# Designing a nanobody against a Halorubrum universal stress protein

A tyrosine on one strand of the target offered a binder two things at once: an aromatic ring to lean against and a hydroxyl for hydrogen bonding. It belonged to the universal stress protein of Halorubrum sp. SD690R.

Target sequence: MSLVVPFDDSALAKAALVRARQFDRVLNEGVRVVSVIPTQNIRYARERGWLGENEPFDGSQIVQSLRASALKLAPDAQFEYFVTRRSASSGTIAKQIRRFARDNDATIVFIGSKNAGRFAHALTVGSSVASGKKYDTMIITQPHLPEIRTLEQLDPSEEISGDQ

Starting nanobody (VHH): QVQLVESGGGLVRPGGSLRLSCAASGSISSLIMMGWYRQAPGKQRELVARIVTGFNPDYADSVKGRFTISRDNAKNAVYLQMNSLKPEDTAVYYCNALEDDEDGDEYWGQGTQVTVSS

A model of the two together, with the target as the first chain:
Amino acid sequence: MSLVVPFDDSALAKAALVRARQFDRVLNEGVRVVSVIPTQNIRYARERGWLGENEPFDGSQIVQSLRASALKLAPDAQFEYFVTRRSASSGTIAKQIRRFARDNDATIVFIGSKNAGRFAHALTVGSSVASGKKYDTMIITQPHLPEIRTLEQLDPSEEISGDQ
Amino acid sequence: QVQLVESGGGLVRPGGSLRLSCAASGSISSLIMMGWYRQAPGKQRELVARIVTGFNPDYADSVKGRFTISRDNAKNAVYLQMNSLKPEDTAVYYCNALEDDEDGDEYWGQGTQVTVSS
């Protein structure tokens, strides 16, 4: 069983990772961070801030940076990455994340997405992962989360309300 | 379709060496990744080494400095040179490859047994 966080180093992905860490204090399942990297896709990497404007593609450096950023926020998390082809669609990337969540018996997947409540543009990686089955999904829509002391204050022996 | 065939496994004494080979057969215009995983009895399959386009070779910490992965793109083959073998390296070694296509298909070999024992 695990708490899974797709991670691209965006503000919302960072907020999702922080939230997953907060839930882990109650659930004690372990946080698993996953990044999917379209190899040699310079445009994709620059859009995510993984590369500077004149930097060549360096997949190993990108992984090191993503790992360092994730572990700074969640030092006890496990980090894993997967590589896809350069022109992989958001659907292909989401398929890999759904597979990872399934293979790790994920109970909750924490997704940073500013557009999760507006599915009119529904071809994002976050939207496709949230459509996955066999796990619950938590959508993080704001990069600066309020303190979630109610969850941190819950007795681990108590059920969390399913009322949303 | 792509088929992966491993060879080079066997029985070797501690401190010995083996060279694993894996050849992809079929129509293969490009593989973006080839590598080796291993699985010991009662344990989960783990990455040993892989070569991914755009990345430096990746090794498990337990094999760094002892194992070397190399790739022959012309033959669509990957090799694992395993030196200074230890009893804990005993496992079934699986070849793995990822094709550069729209479906992102991943392929696995049948596995080859490596046994390190006196």

Every structure and binding outcome described here came from computation rather than experiment. Residues are numbered sequentially along each chain, not by an antibody scheme.

The starting binder met the target mainly through its second binding loop, CDR2. Its Arg50 and Asp58 hydrogen-bonded to that tyrosine, target Tyr81, and its Phe55 lay against target Ile37, Gly59, Val63, Tyr81 and Val83. CDR1 touched target Thr84, and CDR3 reached target Arg85.

## T53R+N56R+D101N

Taken together, T53R+N56R+D101N appeared to favor binding in the model. Binder Arg56 kept the asparagine's contacts with target Ser60 and added a salt bridge to target Asp58, which suits a long, positive side chain. Binder Arg53 touched target Thr39 and Gln40 as threonine had.

At target Arg85, binder Asn101 lost the aspartate's backbone hydrogen bond, and the salt bridge passed from binder Glu102 to Asp100. The added charge pair at target Asp58 may have helped, but no mutation was isolated. All three were carried forward.

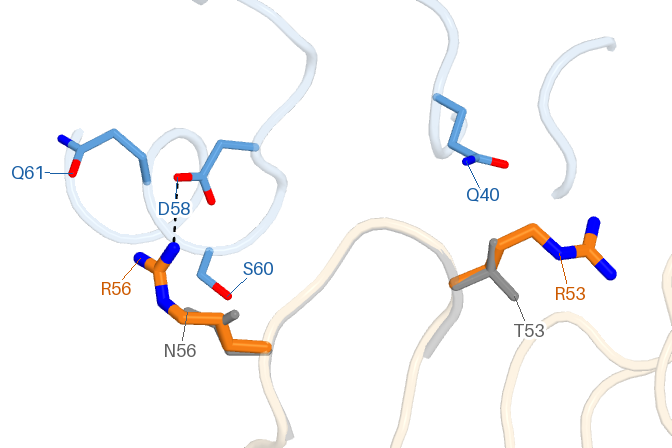
N56R and T53R near target Gln40, Asp58 and Ser60, with old side chains gray, new ones orange and target residues blue. In every panel, a dashed line is a polar contact in that particular model; the text follows the consensus of the predictions, so the two can differ.

## F55H+N101D

The predicted consequence of F55H+N101D was greatly weakened binding. The mutant could not be placed reliably on the target, so its contacts were unknown. Histidine is smaller and more polar than phenylalanine and probably suited the hydrophobic patch around binder Phe55 poorly, although position 101 changed too.

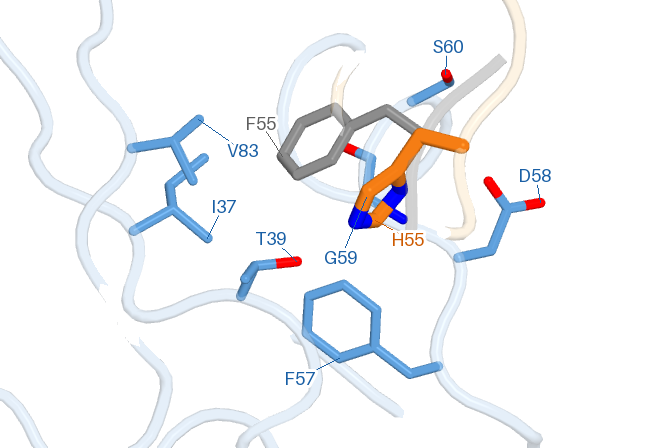
F55H laid onto the earlier design's pose, near target Ile37, Gly59 and Val83.

## R50H+G54S+N101T

With R50H+G54S+N101T, engagement with the target was expected to be severely impaired. No dependable complex emerged. Histidine may have been too short to replace binder Arg50 at target Tyr81, while serine added a side chain where the backbone of binder Gly54 had bonded to that of target Gly59. Binder Asn101 had only grazed target Arg85.

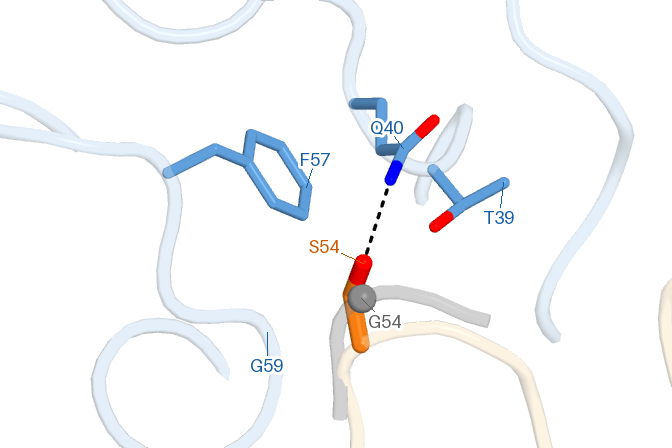
G54S beside target Thr39, Gln40, Phe57 and Gly59.

## R50V

For mutation R50V, the computed call was much weaker binding than in the best design so far. Binder Arg50 had hydrogen-bonded to target Tyr81, whereas valine made no lasting contact. This single change suggested that the position needed reach and a hydrogen-bond donor, and the valine side chain has neither.

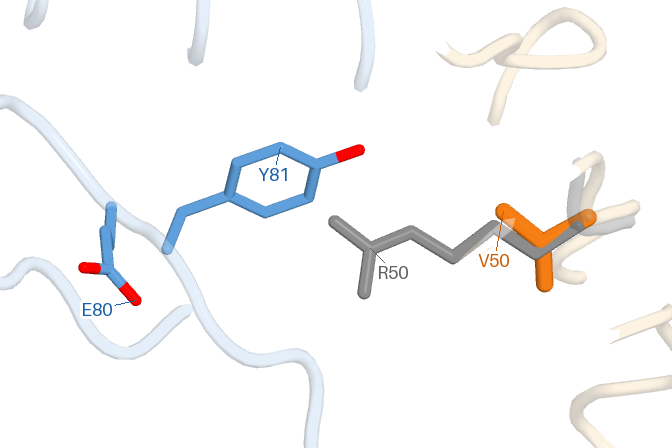
R50V beside target Glu80 and Tyr81.

## F55E+R56N

As a pair, F55E+R56N appeared to disfavor modelled binding strongly. The binder's placement became uncertain. Glutamate put a charge where binder Phe55 had met nonpolar side chains, and burying a charge is costly. Asparagine also removed the positive partner of target Asp58, so either mutation could have contributed.

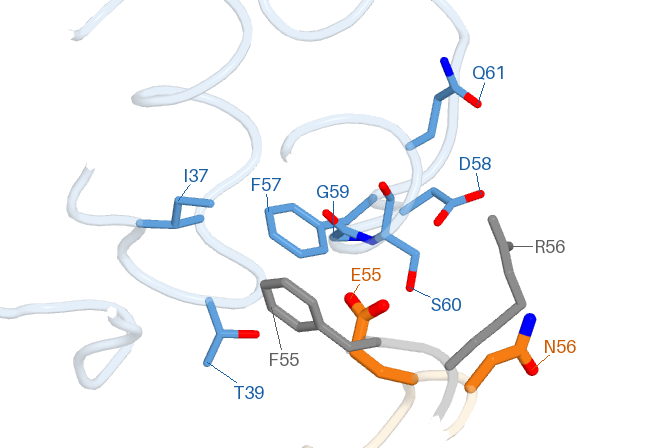
F55E and R56N overlaid on the earlier design's pose, near target Ile37, Asp58 and Ser60.

## V52I

V52I resulted in stronger predicted binding. Both valine and isoleucine at binder position 52 rested against target Val83, so no new partner explained the gain. Isoleucine keeps valine's branched shape and adds one carbon, which plausibly filled the space beside this strand more snugly. The mutation was kept.

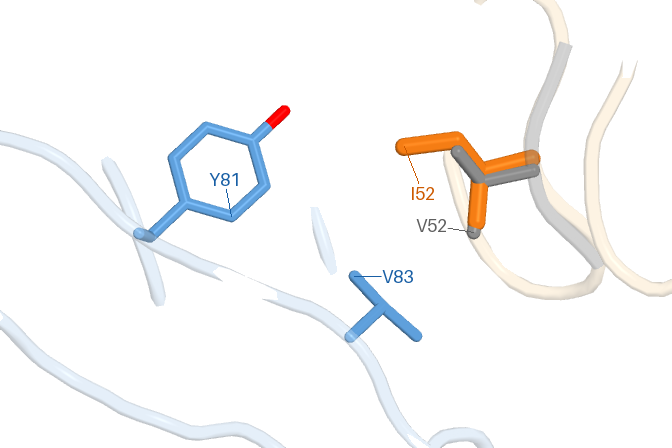
V52I beside target Tyr81 and Val83.

## R50I+F55Y+D58E

Once the binder took on R50I+F55Y+D58E, its engagement was predicted to be badly impaired. All three original residues had touched target Tyr81, and the mutant had no trustworthy pose. Isoleucine removed a hydrogen-bond donor, tyrosine added a hydroxyl and glutamate lengthened an acidic side chain, any of which might have spoiled the fit.

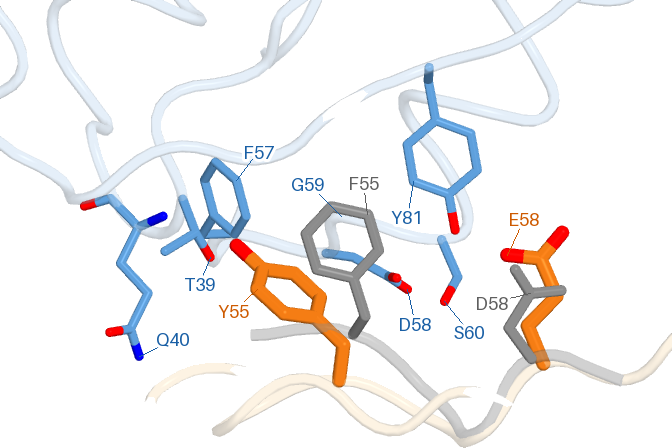
F55Y and D58E laid onto the earlier design's pose, near target Phe57, Gly59 and Tyr81.

## R53K+G54S+F55I

For R53K+G54S+F55I, the prediction was far weaker binding than in the best design so far. The model settled on no clear arrangement. These consecutive binder positions had supplied backbone hydrogen bonds to target Thr39 and Gly59, plus the ring on the hydrophobic patch. Lysine kept the charge and isoleucine the nonpolar character, hinting that shape also mattered in this stretch.

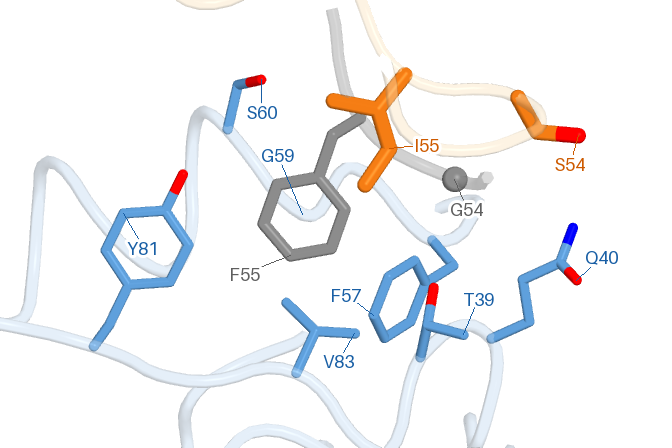
F55I and G54S overlaid on the earlier design's pose, near target Gly59, Tyr81 and Val83.

## R56N+N101D

Taken together, R56N+N101D appeared to disfavor computed binding. Both mutations restored starting residues. Binder Asp101 regained its backbone hydrogen bond to target Arg85, while binder Asn56 still touched target Ser60 but lacked the salt bridge to target Asp58. The salt bridge seemed the more valuable contact, though the two effects were not separated.

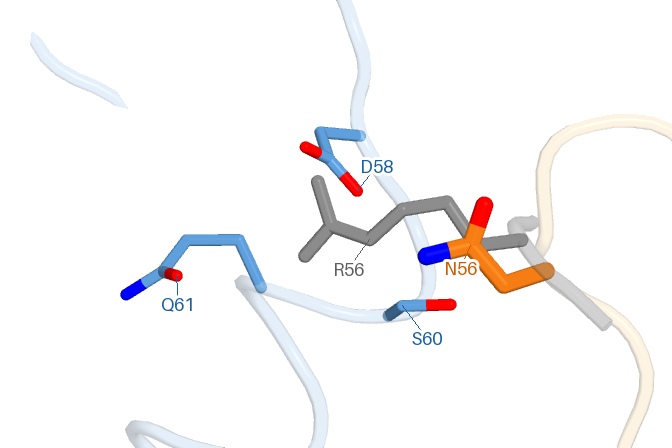
R56N beside target Asp58, Ser60 and Gln61.

## F55L

The modelled consequence of F55L was sharply weakened binding. This change alone left the binder without a reliable pose. Leucine is hydrophobic too, so nonpolar character was apparently insufficient. The broad, flat ring of binder Phe55 was probably needed to span target Ile37, Val63, Tyr81 and Val83.

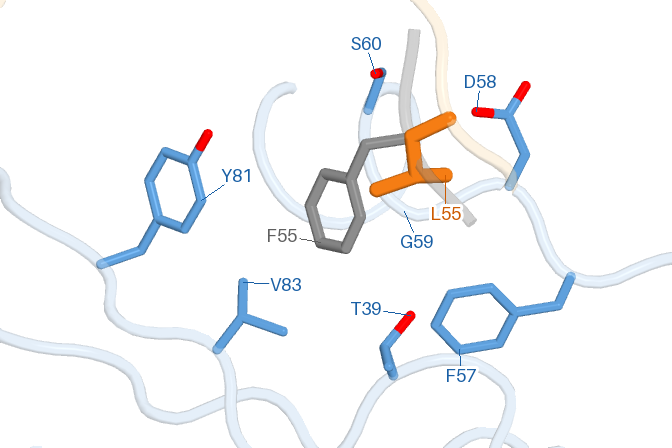
F55L laid onto the earlier design's pose, near target Phe57, Tyr81 and Val83.

## L31F+M33Q

With L31F+M33Q in CDR1, the binder's engagement was expected to be enhanced. Neither original residue had held a steady contact with the target. Binder Phe31 made none either, and Gln33 only brushed target Val83. Elsewhere, however, binder Ile32 gained packing against target Val83 and Thr84, as did binder Arg50 against target Tyr81. The benefit may therefore have been indirect, through better seating of the loops. Both mutations were carried forward.

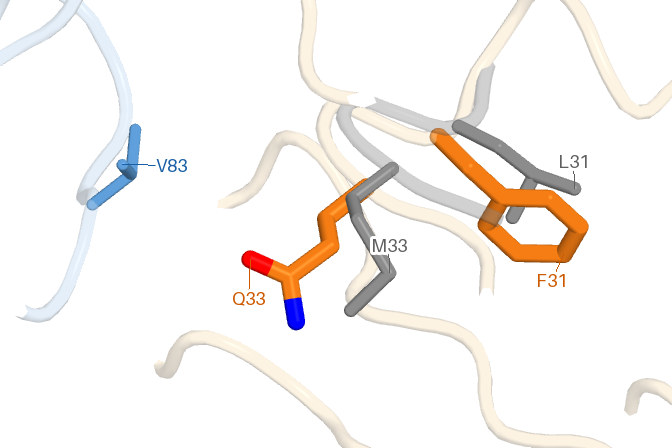
M33Q and L31F, shown with target Val83.

## G54M

For mutation G54M, the computed call was much weaker binding than in the best design so far. Binder Met54 kept the backbone hydrogen bond to target Gly59 and added packing against target Gln40 and Phe57, so the contacts did not explain the loss. Glycine allows backbone angles that strain other residues, and the loop may have relied on this. That reading also fitted both mutants containing G54S.

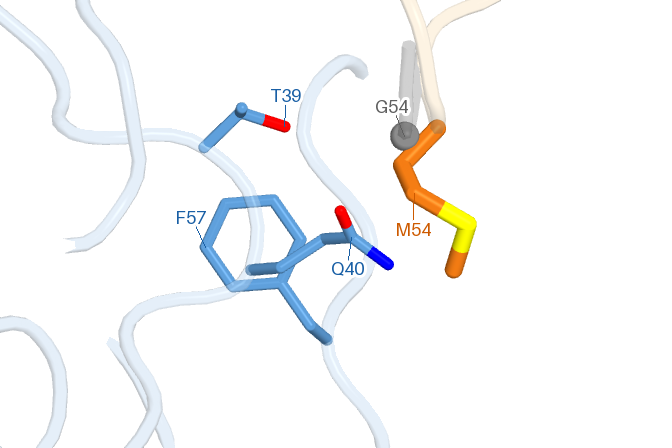
G54M beside target Thr39, Gln40 and Phe57.

## I32Q+F55L+R56D

As a set, I32Q+F55L+R56D appeared to disfavor predicted binding heavily. No convincing complex was found, as with F55L alone. In addition, polar glutamine replaced binder Ile32, which had lain along target Val83, Thr84 and Arg85, and aspartate reversed the charge facing target Asp58. Whether these added to the damage could not be determined.

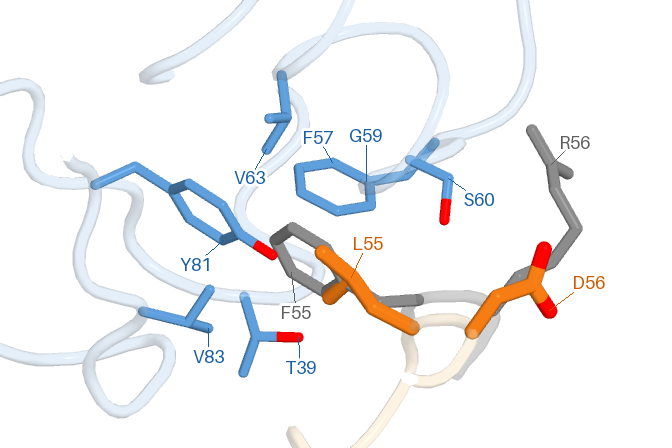
F55L and R56D near target Ser60, Val63, Tyr81 and Val83.

## R50M+F55Y+D100Y

The expected consequence of R50M+F55Y+D100Y was far weaker binding. The pose was too uncertain for contacts to be read. Methionine lacked the donor group with which binder Arg50 had bonded to the backbone of target Tyr81, and tyrosine lacked the charge that had paired binder Asp100 with target Arg85. The ring at binder position 55 also changed, leaving several possible causes.

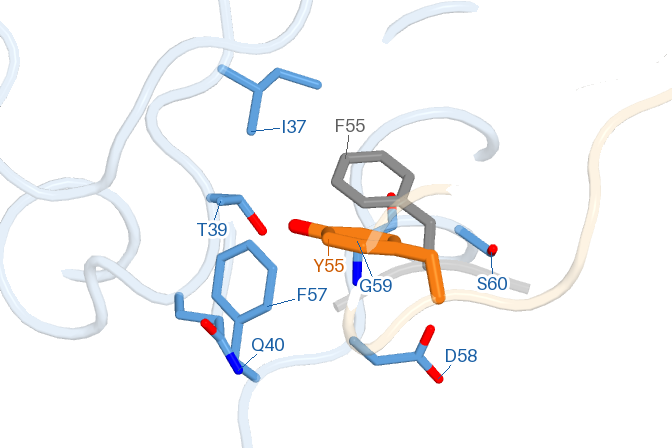
F55Y overlaid on the earlier design's pose, near target Ile37, Phe57 and Gly59.

## E102G+D103T

When the binder took on E102G+D103T, its engagement was predicted to be impaired. In the best design so far, binder Glu102 formed a salt bridge with target Arg85 and hydrogen bonds with target Ser89 and Thr92. Glycine retained only a glancing contact with that arginine. Binder Asp103 had scarcely reached target Lys95, and threonine made no stable contact. Losing the glutamate's network was the likelier cause, though it was not tested alone.

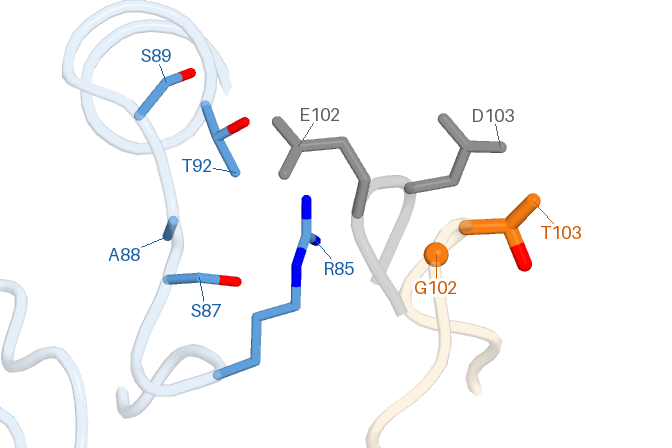
E102G and D103T near target Arg85, Ser89 and Thr92.

## F55Y+L98F+N101I

For F55Y+L98F+N101I, modelled binding fell far below that of the best design so far. Binder Tyr55 stayed on the patch but lost phenylalanine's contacts with target Ile37 and Tyr81. Binder Phe98 lost leucine's faint touch on target Val83, while binder Ile101, like asparagine, only skimmed target Arg85.

Binder Arg50 gained a salt bridge to target Glu80, but binder Arg53 released target Thr39 and Gln40, and binder Glu102 lost target Ser89. The added hydroxyl may have displaced CDR2, although F55Y was never tried alone.

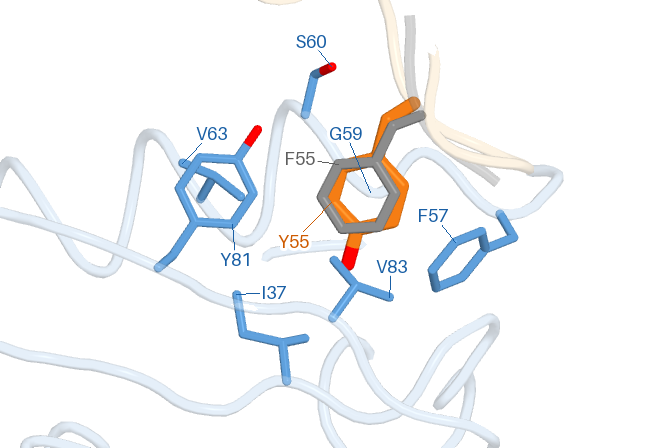
F55Y among target Ile37, Val63, Tyr81 and Val83.

## R50Y+I52Y+R56E

Taken together, R50Y+I52Y+R56E appeared to disfavor binding strongly in the model. The mutant could not be positioned with confidence. Two bulky rings may have crowded target Tyr81 and Val83, where binder Arg50 and Ile52 had fitted, and glutamate may have repelled target Asp58, the former partner of binder Arg56.

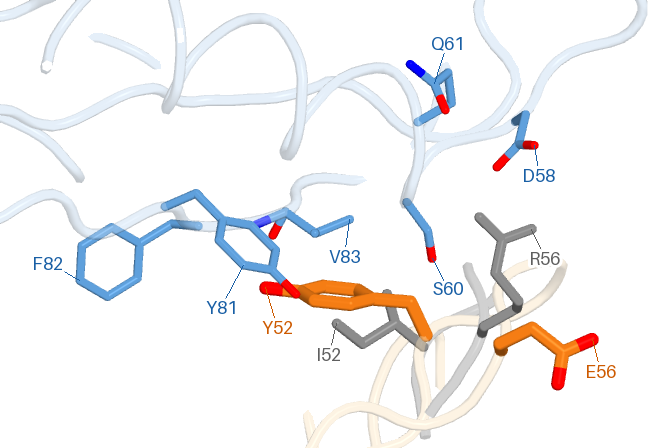
R56E and I52Y laid onto the earlier design's pose, near target Asp58, Tyr81 and Val83.

## The final design: L31F+M33Q+V52I+T53R+N56R+D101N

The best design overall combined T53R+N56R+D101N, V52I and L31F+M33Q. It was predicted to bind far better than the starting nanobody, and its interface was modelled with confidence.

Final sequence: QVQLVESGGGLVRPGGSLRLSCAASGSISSFIQMGWYRQAPGKQRELVARIIRGFRPDYADSVKGRFTISRDNAKNAVYLQMNSLKPEDTAVYYCNALEDNEDGDEYWGQGTQVTVSS

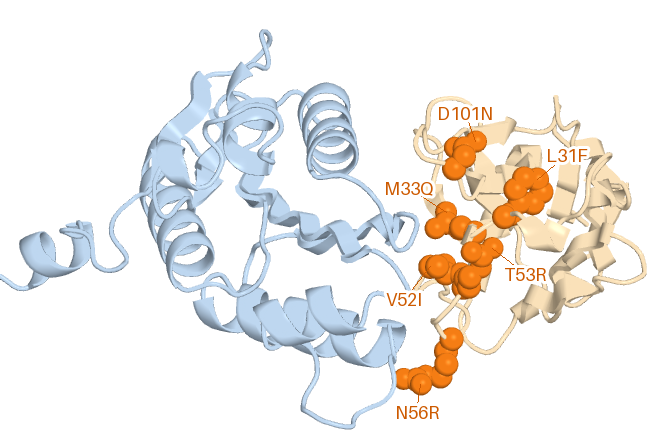
The whole final complex, with the target pale blue, the binder pale orange and side chains that differ from the start as orange spheres.

## What this target wanted from a binder

The predictions favored an interface carried by CDR2, and single mutations gave the clearest evidence. They supported phenylalanine at binder position 55 to cover the hydrophobic patch, glycine at 54 beside target Gly59, arginine at 50 to reach target Tyr81, and isoleucine over valine at 52 against target Val83.

Combined mutations gave less direct support for complementary charges around this core, with binder Arg56 facing target Asp58 and binder Glu102 facing target Arg85. The final model also placed binder Ile32 along target Val83 to Arg85, binder Arg53 at target Thr39 and Gln40, and binder Asp58 on target Tyr81. Binder Asp100 and Glu106 paired with target Arg85 and Arg99, respectively. None of these was tested alone.

The predictions argued against replacing binder Phe55, even with leucine, adding a side chain at Gly54, shortening Arg50, or removing or reversing the surrounding charges.